# Designing a minibinder against ribosomal protein uL13

The target is uL13, a protein of the large ribosomal subunit, from Lactiplantibacillus plantarum. Its site spans helices around L26–R38 and F93–M109, strands carrying Y75–H77 and K86–R88, and nearby loops.

Target sequence: MRTTYMAKPGEIDRKWYVVDATDVPLGRLSTVVASILRGKNKPTFTPNVDTGDNVIVINASKVALTGKKAERKIYYHHTAYAGGLKERTAGDFLAKEPTKLIETSVKGMLPHNSLGHKMGLKLHVYAGAEHTQQAQKPEVLDITNLI

The 70-residue binder meets this site with two helices joined by a loop.

Starting binder: GEEELRRLRQRMDDLVDRMIDLMISRDMLEEEPASRRIRAMIAEDKRMLEATARGQHRTFEAIMDVLANQ

Every structure and every effect on binding here is a computational prediction rather than a measurement. Each round mutates the reference, meaning the best design so far.

## The two helices and their connecting loop

Round 1. Is the D13L variant predicted to outperform the reference at binding?

Result: No, it underperforms badly. D13, on the binder's first helix, forms a salt bridge with target R28. Leucine cannot pair with that charge, which may be why the variant has no reliable placement.

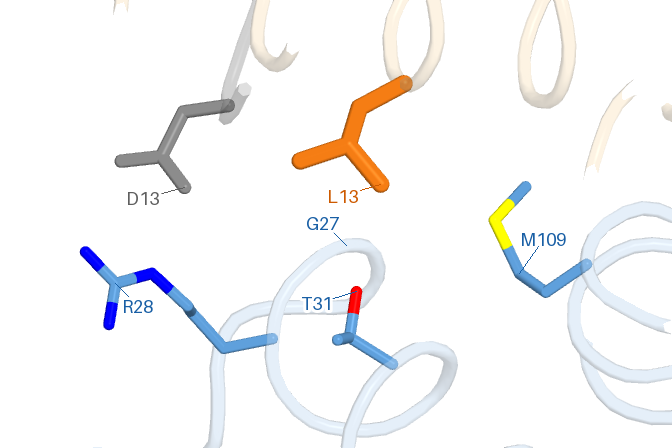
D13L overlaid on the earlier pose near target R28, with the old side chain gray, the new one orange and target residues blue. Dashes in these pictures mark polar contacts in a single prediction; the text goes by what most predictions agree on, which may be fewer bonds.

Round 2. Is E50Q predicted to undermine the reference's hold on the target?

Result: Yes, severely. Binder E50, on the second helix, has no steady target contact, yet its neutral counterpart leaves the binding mode uncertain. The contacts do not explain this.

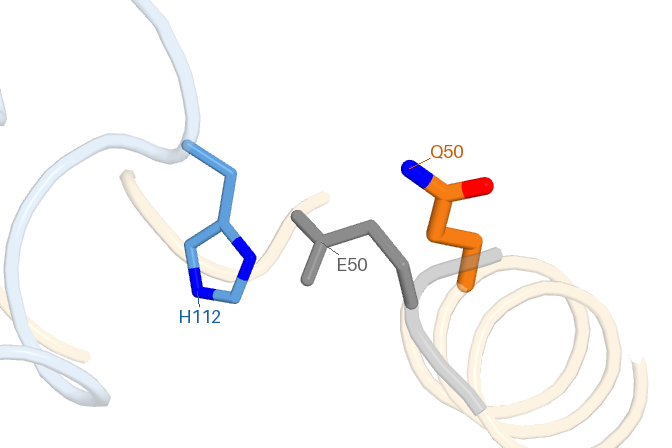
E50Q overlaid on the earlier pose near target H112.

Round 3. Is the A34Y variant a stronger predicted binder than the reference?

Result: Yes, stronger. In the binder's loop, alanine makes no lasting contact, whereas the longer tyrosine packs against target T79. Binder E50 also gains contact with target H112, and both additions may help. A34Y is carried forward.

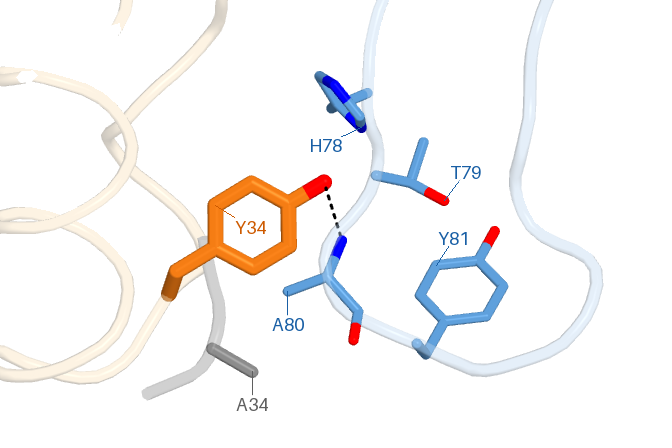
A34Y beside target H78, T79, A80 and Y81.

Round 4. Is L29N expected to increase affinity for the target?

Result: No, a large decrease is expected. L29, late in the binder's first helix, only grazes target H77 and H78. With polar asparagine, a poorer helix former, no dependable pose emerges.

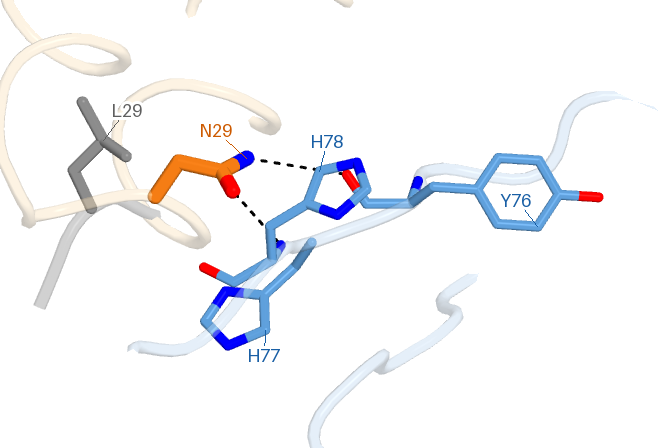
L29N beside target Y76, H77 and H78.

Round 5. Does the modelled E30D variant outperform the reference?

Result: No, it falls far short. Binder E30 has no steady target contact, and the aspartate variant cannot be placed with confidence. The shorter acid may destabilize the end of the first helix.

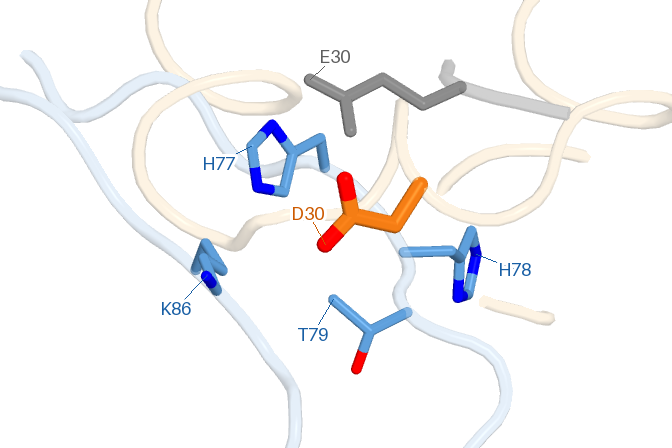
E30D overlaid on the earlier pose near target H77–T79 and K86.

Round 6. Is F60M predicted to undermine what the reference does well?

Result: Yes, greatly. F60, on the binder's second helix, rests against target T31 and M109. Methionine yields no convincing complex, suggesting that a flexible nonpolar chain cannot replace the broad, rigid ring.

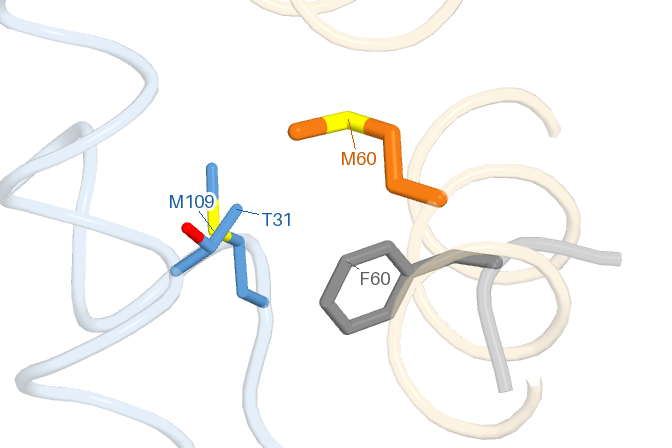
F60M beside target T31 and M109.

## Along the first helix

Round 7. Is the V16H variant predicted to be a stronger binder?

Result: No, far weaker. Binder V16 nestles against target G27 and M109. Histidine is probably too bulky or polar for this spot, and the pose becomes uncertain.

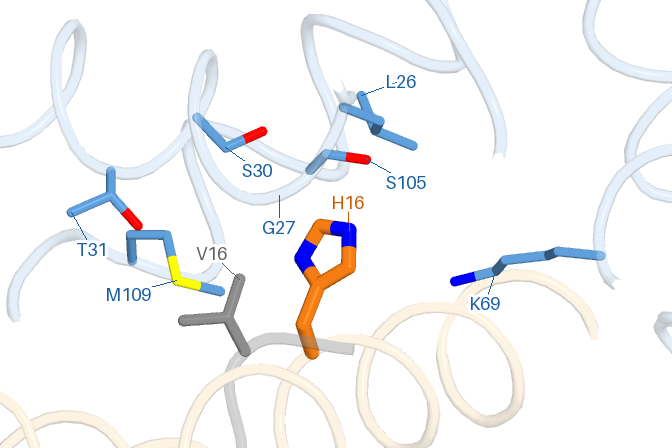
V16H overlaid on the earlier pose near target L26, G27 and M109.

Round 8. Is D13Q expected to raise affinity?

Result: No, a steep drop is expected. Glutamine keeps binder position 13 polar but cannot form the salt bridge with target R28. Like leucine, it gives no reliable placement, suggesting that polarity alone is insufficient.

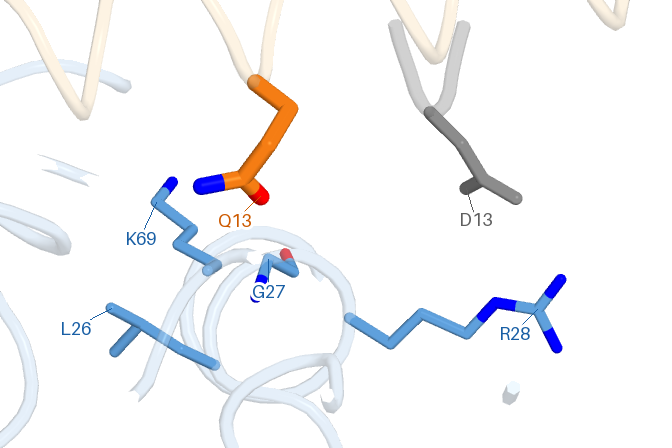
D13Q overlaid on the earlier pose near target R28 and K69.

Round 9. Is V16L/D21Y/I38L predicted to outperform the reference?

Result: No, it does much worse, with no settled pose. Leucine enlarges binder position 16, which faces target G27 and M109. Tyrosine removes the carboxylate with which binder D21 bridges to target K69 and K73 and hydrogen-bonds to Y75. Binder I38, on the second helix, has no steady target contact. No single mutation can be assigned the blame.

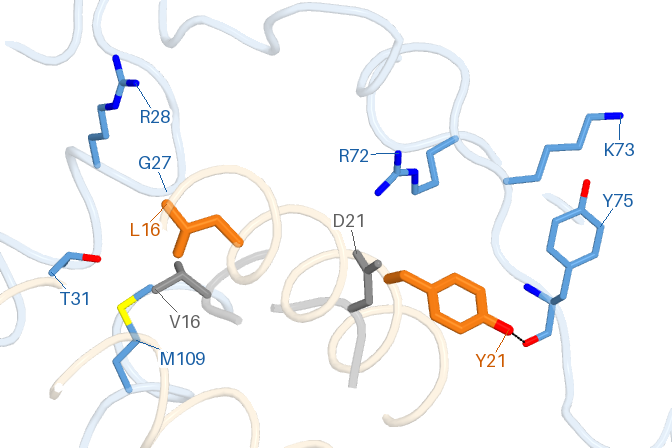
D21Y and V16L near target G27, K73, Y75 and M109.

Round 10. Is L29I predicted to undermine the reference's binding?

Result: Yes, heavily. Isoleucine keeps binder position 29 nonpolar near target H77 and H78, yet the complex is again poorly defined. Hydrophobicity alone does not seem to suffice.

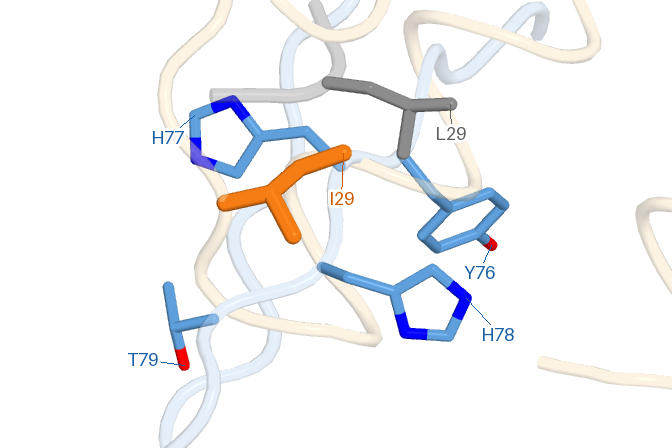
L29I overlaid on the earlier pose near target Y76–T79.

Round 11. Is the L29T variant a stronger predicted binder?

Result: No, much weaker, and its placement is unresolved. Binder L29's light touch on target H77 and H78 hardly explains these losses. Asparagine, isoleucine and threonine all favor helices less than leucine does, so local structure may be the common cause.

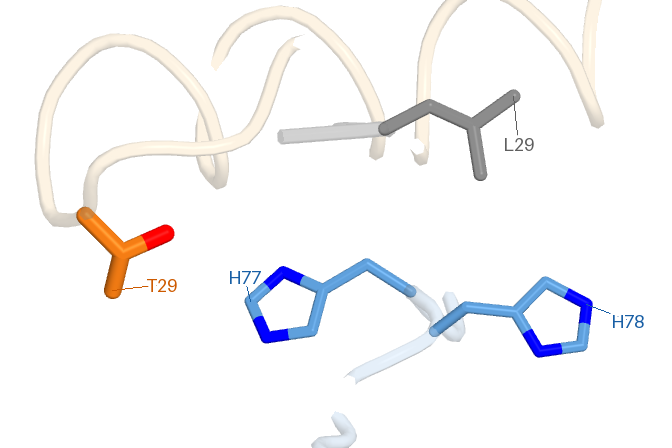
L29T overlaid on the earlier pose near target H77 and H78.

Round 12. Is D21E expected to increase affinity?

Result: No, a decrease is expected. The longer acid trades contacts with target K69, K73 and Y75 for a salt bridge with R72 and packing on I74. Binder I24 and M28 lose target Y75, and binder E50 loses target H112. Despite some new packing elsewhere, aspartate's shorter reach appears to seat the helix better.

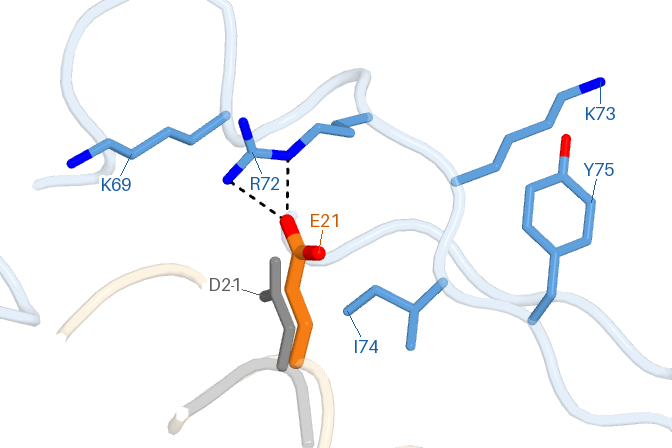
D21E beside target K69 and R72–Y75.

## The second helix and the loop

Round 13. Is the A53R variant predicted to outperform the reference?

Result: Yes, by a wide margin. On the binder's second helix, alanine only brushes target H112, while arginine packs against target G108, and the pose shifts. Binder M12 now meets target M109, as binder V16 and M19 leave it for target L26 and T104, respectively. A salt bridge from binder D17 to target K69 is lost. The gain may come from this broader reseating. A53R joins A34Y in the reference.

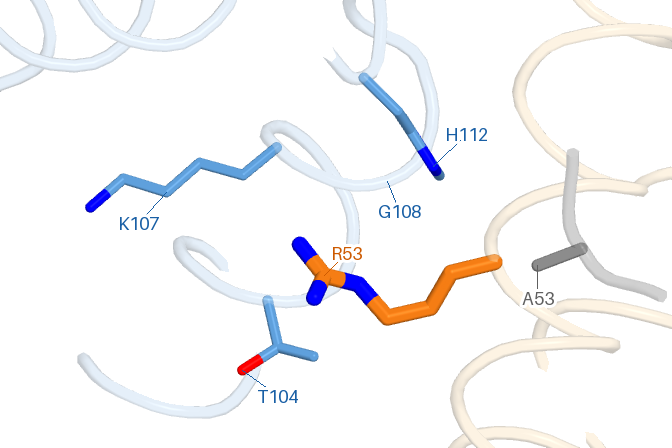
A53R beside target T104, K107, G108 and H112.

Round 14. Is P33Y predicted to undermine what the reference does well?

Result: Yes, drastically. Binder P33 has no lasting target contact, but tyrosine here leaves no trustworthy pose. Proline's rigidity may hold the loop in a useful shape.

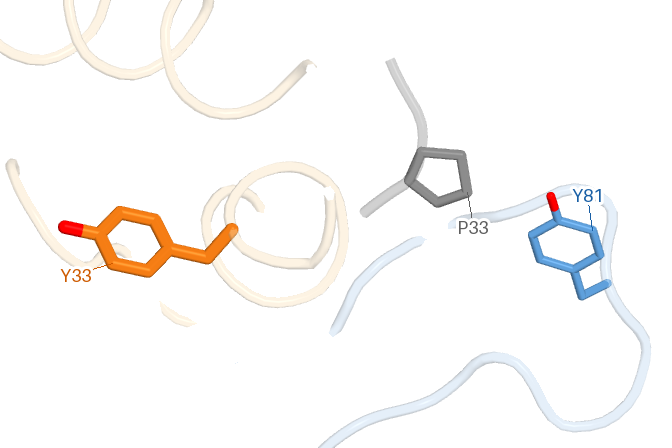
P33Y overlaid on the earlier pose near target Y81.

Round 15. Is Y34P/K46E/R53A a stronger predicted binder than the reference?

Result: Yes, stronger. Binder Y34 no longer contacts the target steadily, and neither does its proline replacement or either residue at position 46 on the second helix. Alanine at 53 only skims target G108 and H112. Elsewhere, binder D27 gains a salt bridge with target R88, and binder H57 packs against target H112. A stiffer loop or altered charge could contribute, but no mutation is isolated. All three are carried forward, and the shifted first-helix packing persists without the arginine.

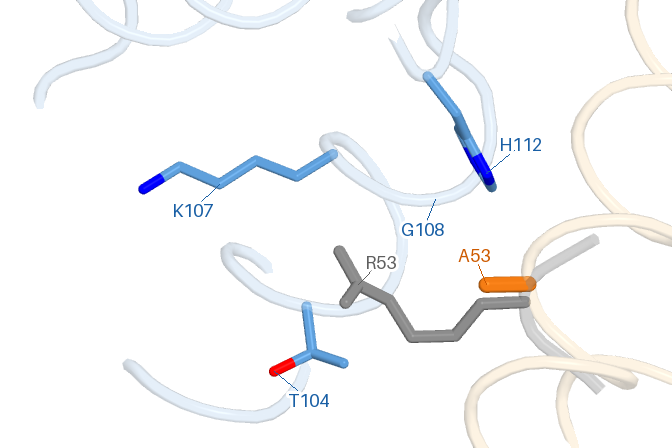
R53A beside target T104, K107, G108 and H112.

## Acids facing the target's basic residues

Round 16. Is E61D expected to increase affinity?

Result: No, little change is expected. E61, on the binder's second helix, bridges to target R38 and K40, while aspartate keeps only R38. Binder M64 also loses target S35. The remaining charge pair may be enough, but E61 stays.

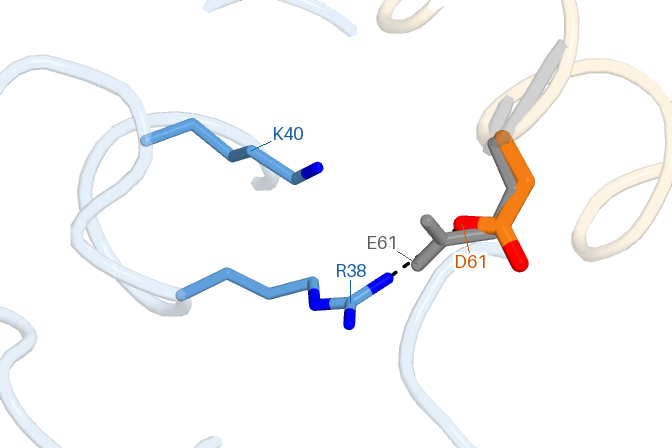
E61D beside target R38 and K40.

Round 17. Is the E32W variant predicted to outperform the reference?

Result: No, they perform alike. Binder E32, in the loop, packs against target H77 and T79, hydrogen-bonds to the A80 backbone and pairs with K86. Tryptophan exchanges all this for a hydrogen bond to target Y76. The contacts do not explain the tie, and E32 stays.

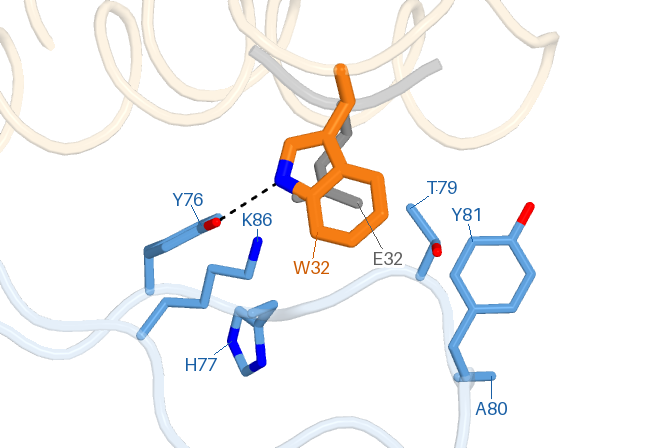
E32W near target Y76, H77, T79, A80 and K86.

Round 18. Is D27E predicted to undermine the reference's binding?

Result: No, it keeps pace. On the binder's first helix, either acid bridges to target R88 and K96, packs against F93 and lies near like-charged E97. Glutamate adds packing on target K96, and binder D21 pairs with target K69, without a net gain. D27 stays.

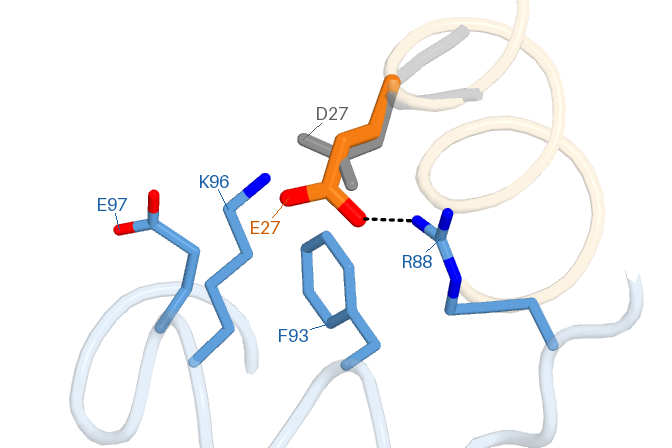
D27E beside target R88, F93, K96 and E97.

## What the target wants from a binder

The best design comes from round 15. It differs from the start by A34P/K46E, has a confidently modelled interface and is predicted to bind far better.

Final binder: GEEELRRLRQRMDDLVDRMIDLMISRDMLEEEPPSRRIRAMIAEDERMLEATARGQHRTFEAIMDVLANQ

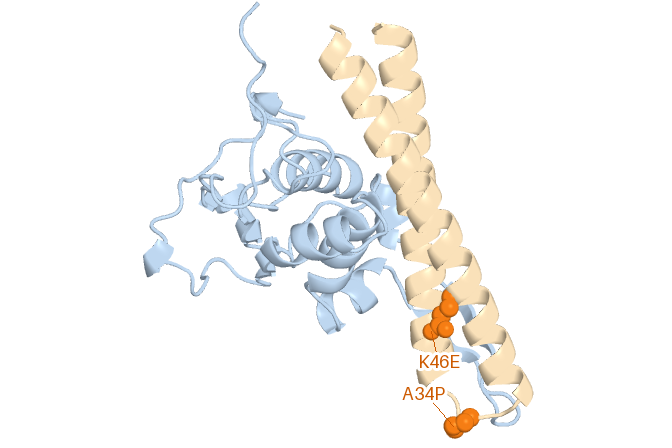
The final complex, with the target pale blue, the binder pale orange and side chains that differ from the start as orange spheres.

The predictions favor a nonpolar face on the first helix. Binder M12, V16, M19, I20 and M23 cover target M109, L26, L101 and T104, while binder I24 and M28 lie on target Y75 and R88. On the second helix, binder H57 hydrogen-bonds to the target backbone at G108–L110, and aromatic F60 covers target T31 and M109. Of these positions, only 16 and 60 are tested, favoring compact valine and phenylalanine.

Around that face, the predictions favor acids: binder D21 for target K73 and Y75, D27 and E31 for target R88 and K96, and E61 for target R38 and K40. Either acid serves at binder positions 27 and 61, and position 32 tolerates tryptophan, but position 21 prefers aspartate.

The predictions argue against neutralizing binder D13 or E50, although both are tested only before the pose shifts and neither has a steady final contact. They also disfavor weaker helix formers at binder L29 and E30, and tyrosine in place of P33. Little contact with the target does not make a position safe to mutate.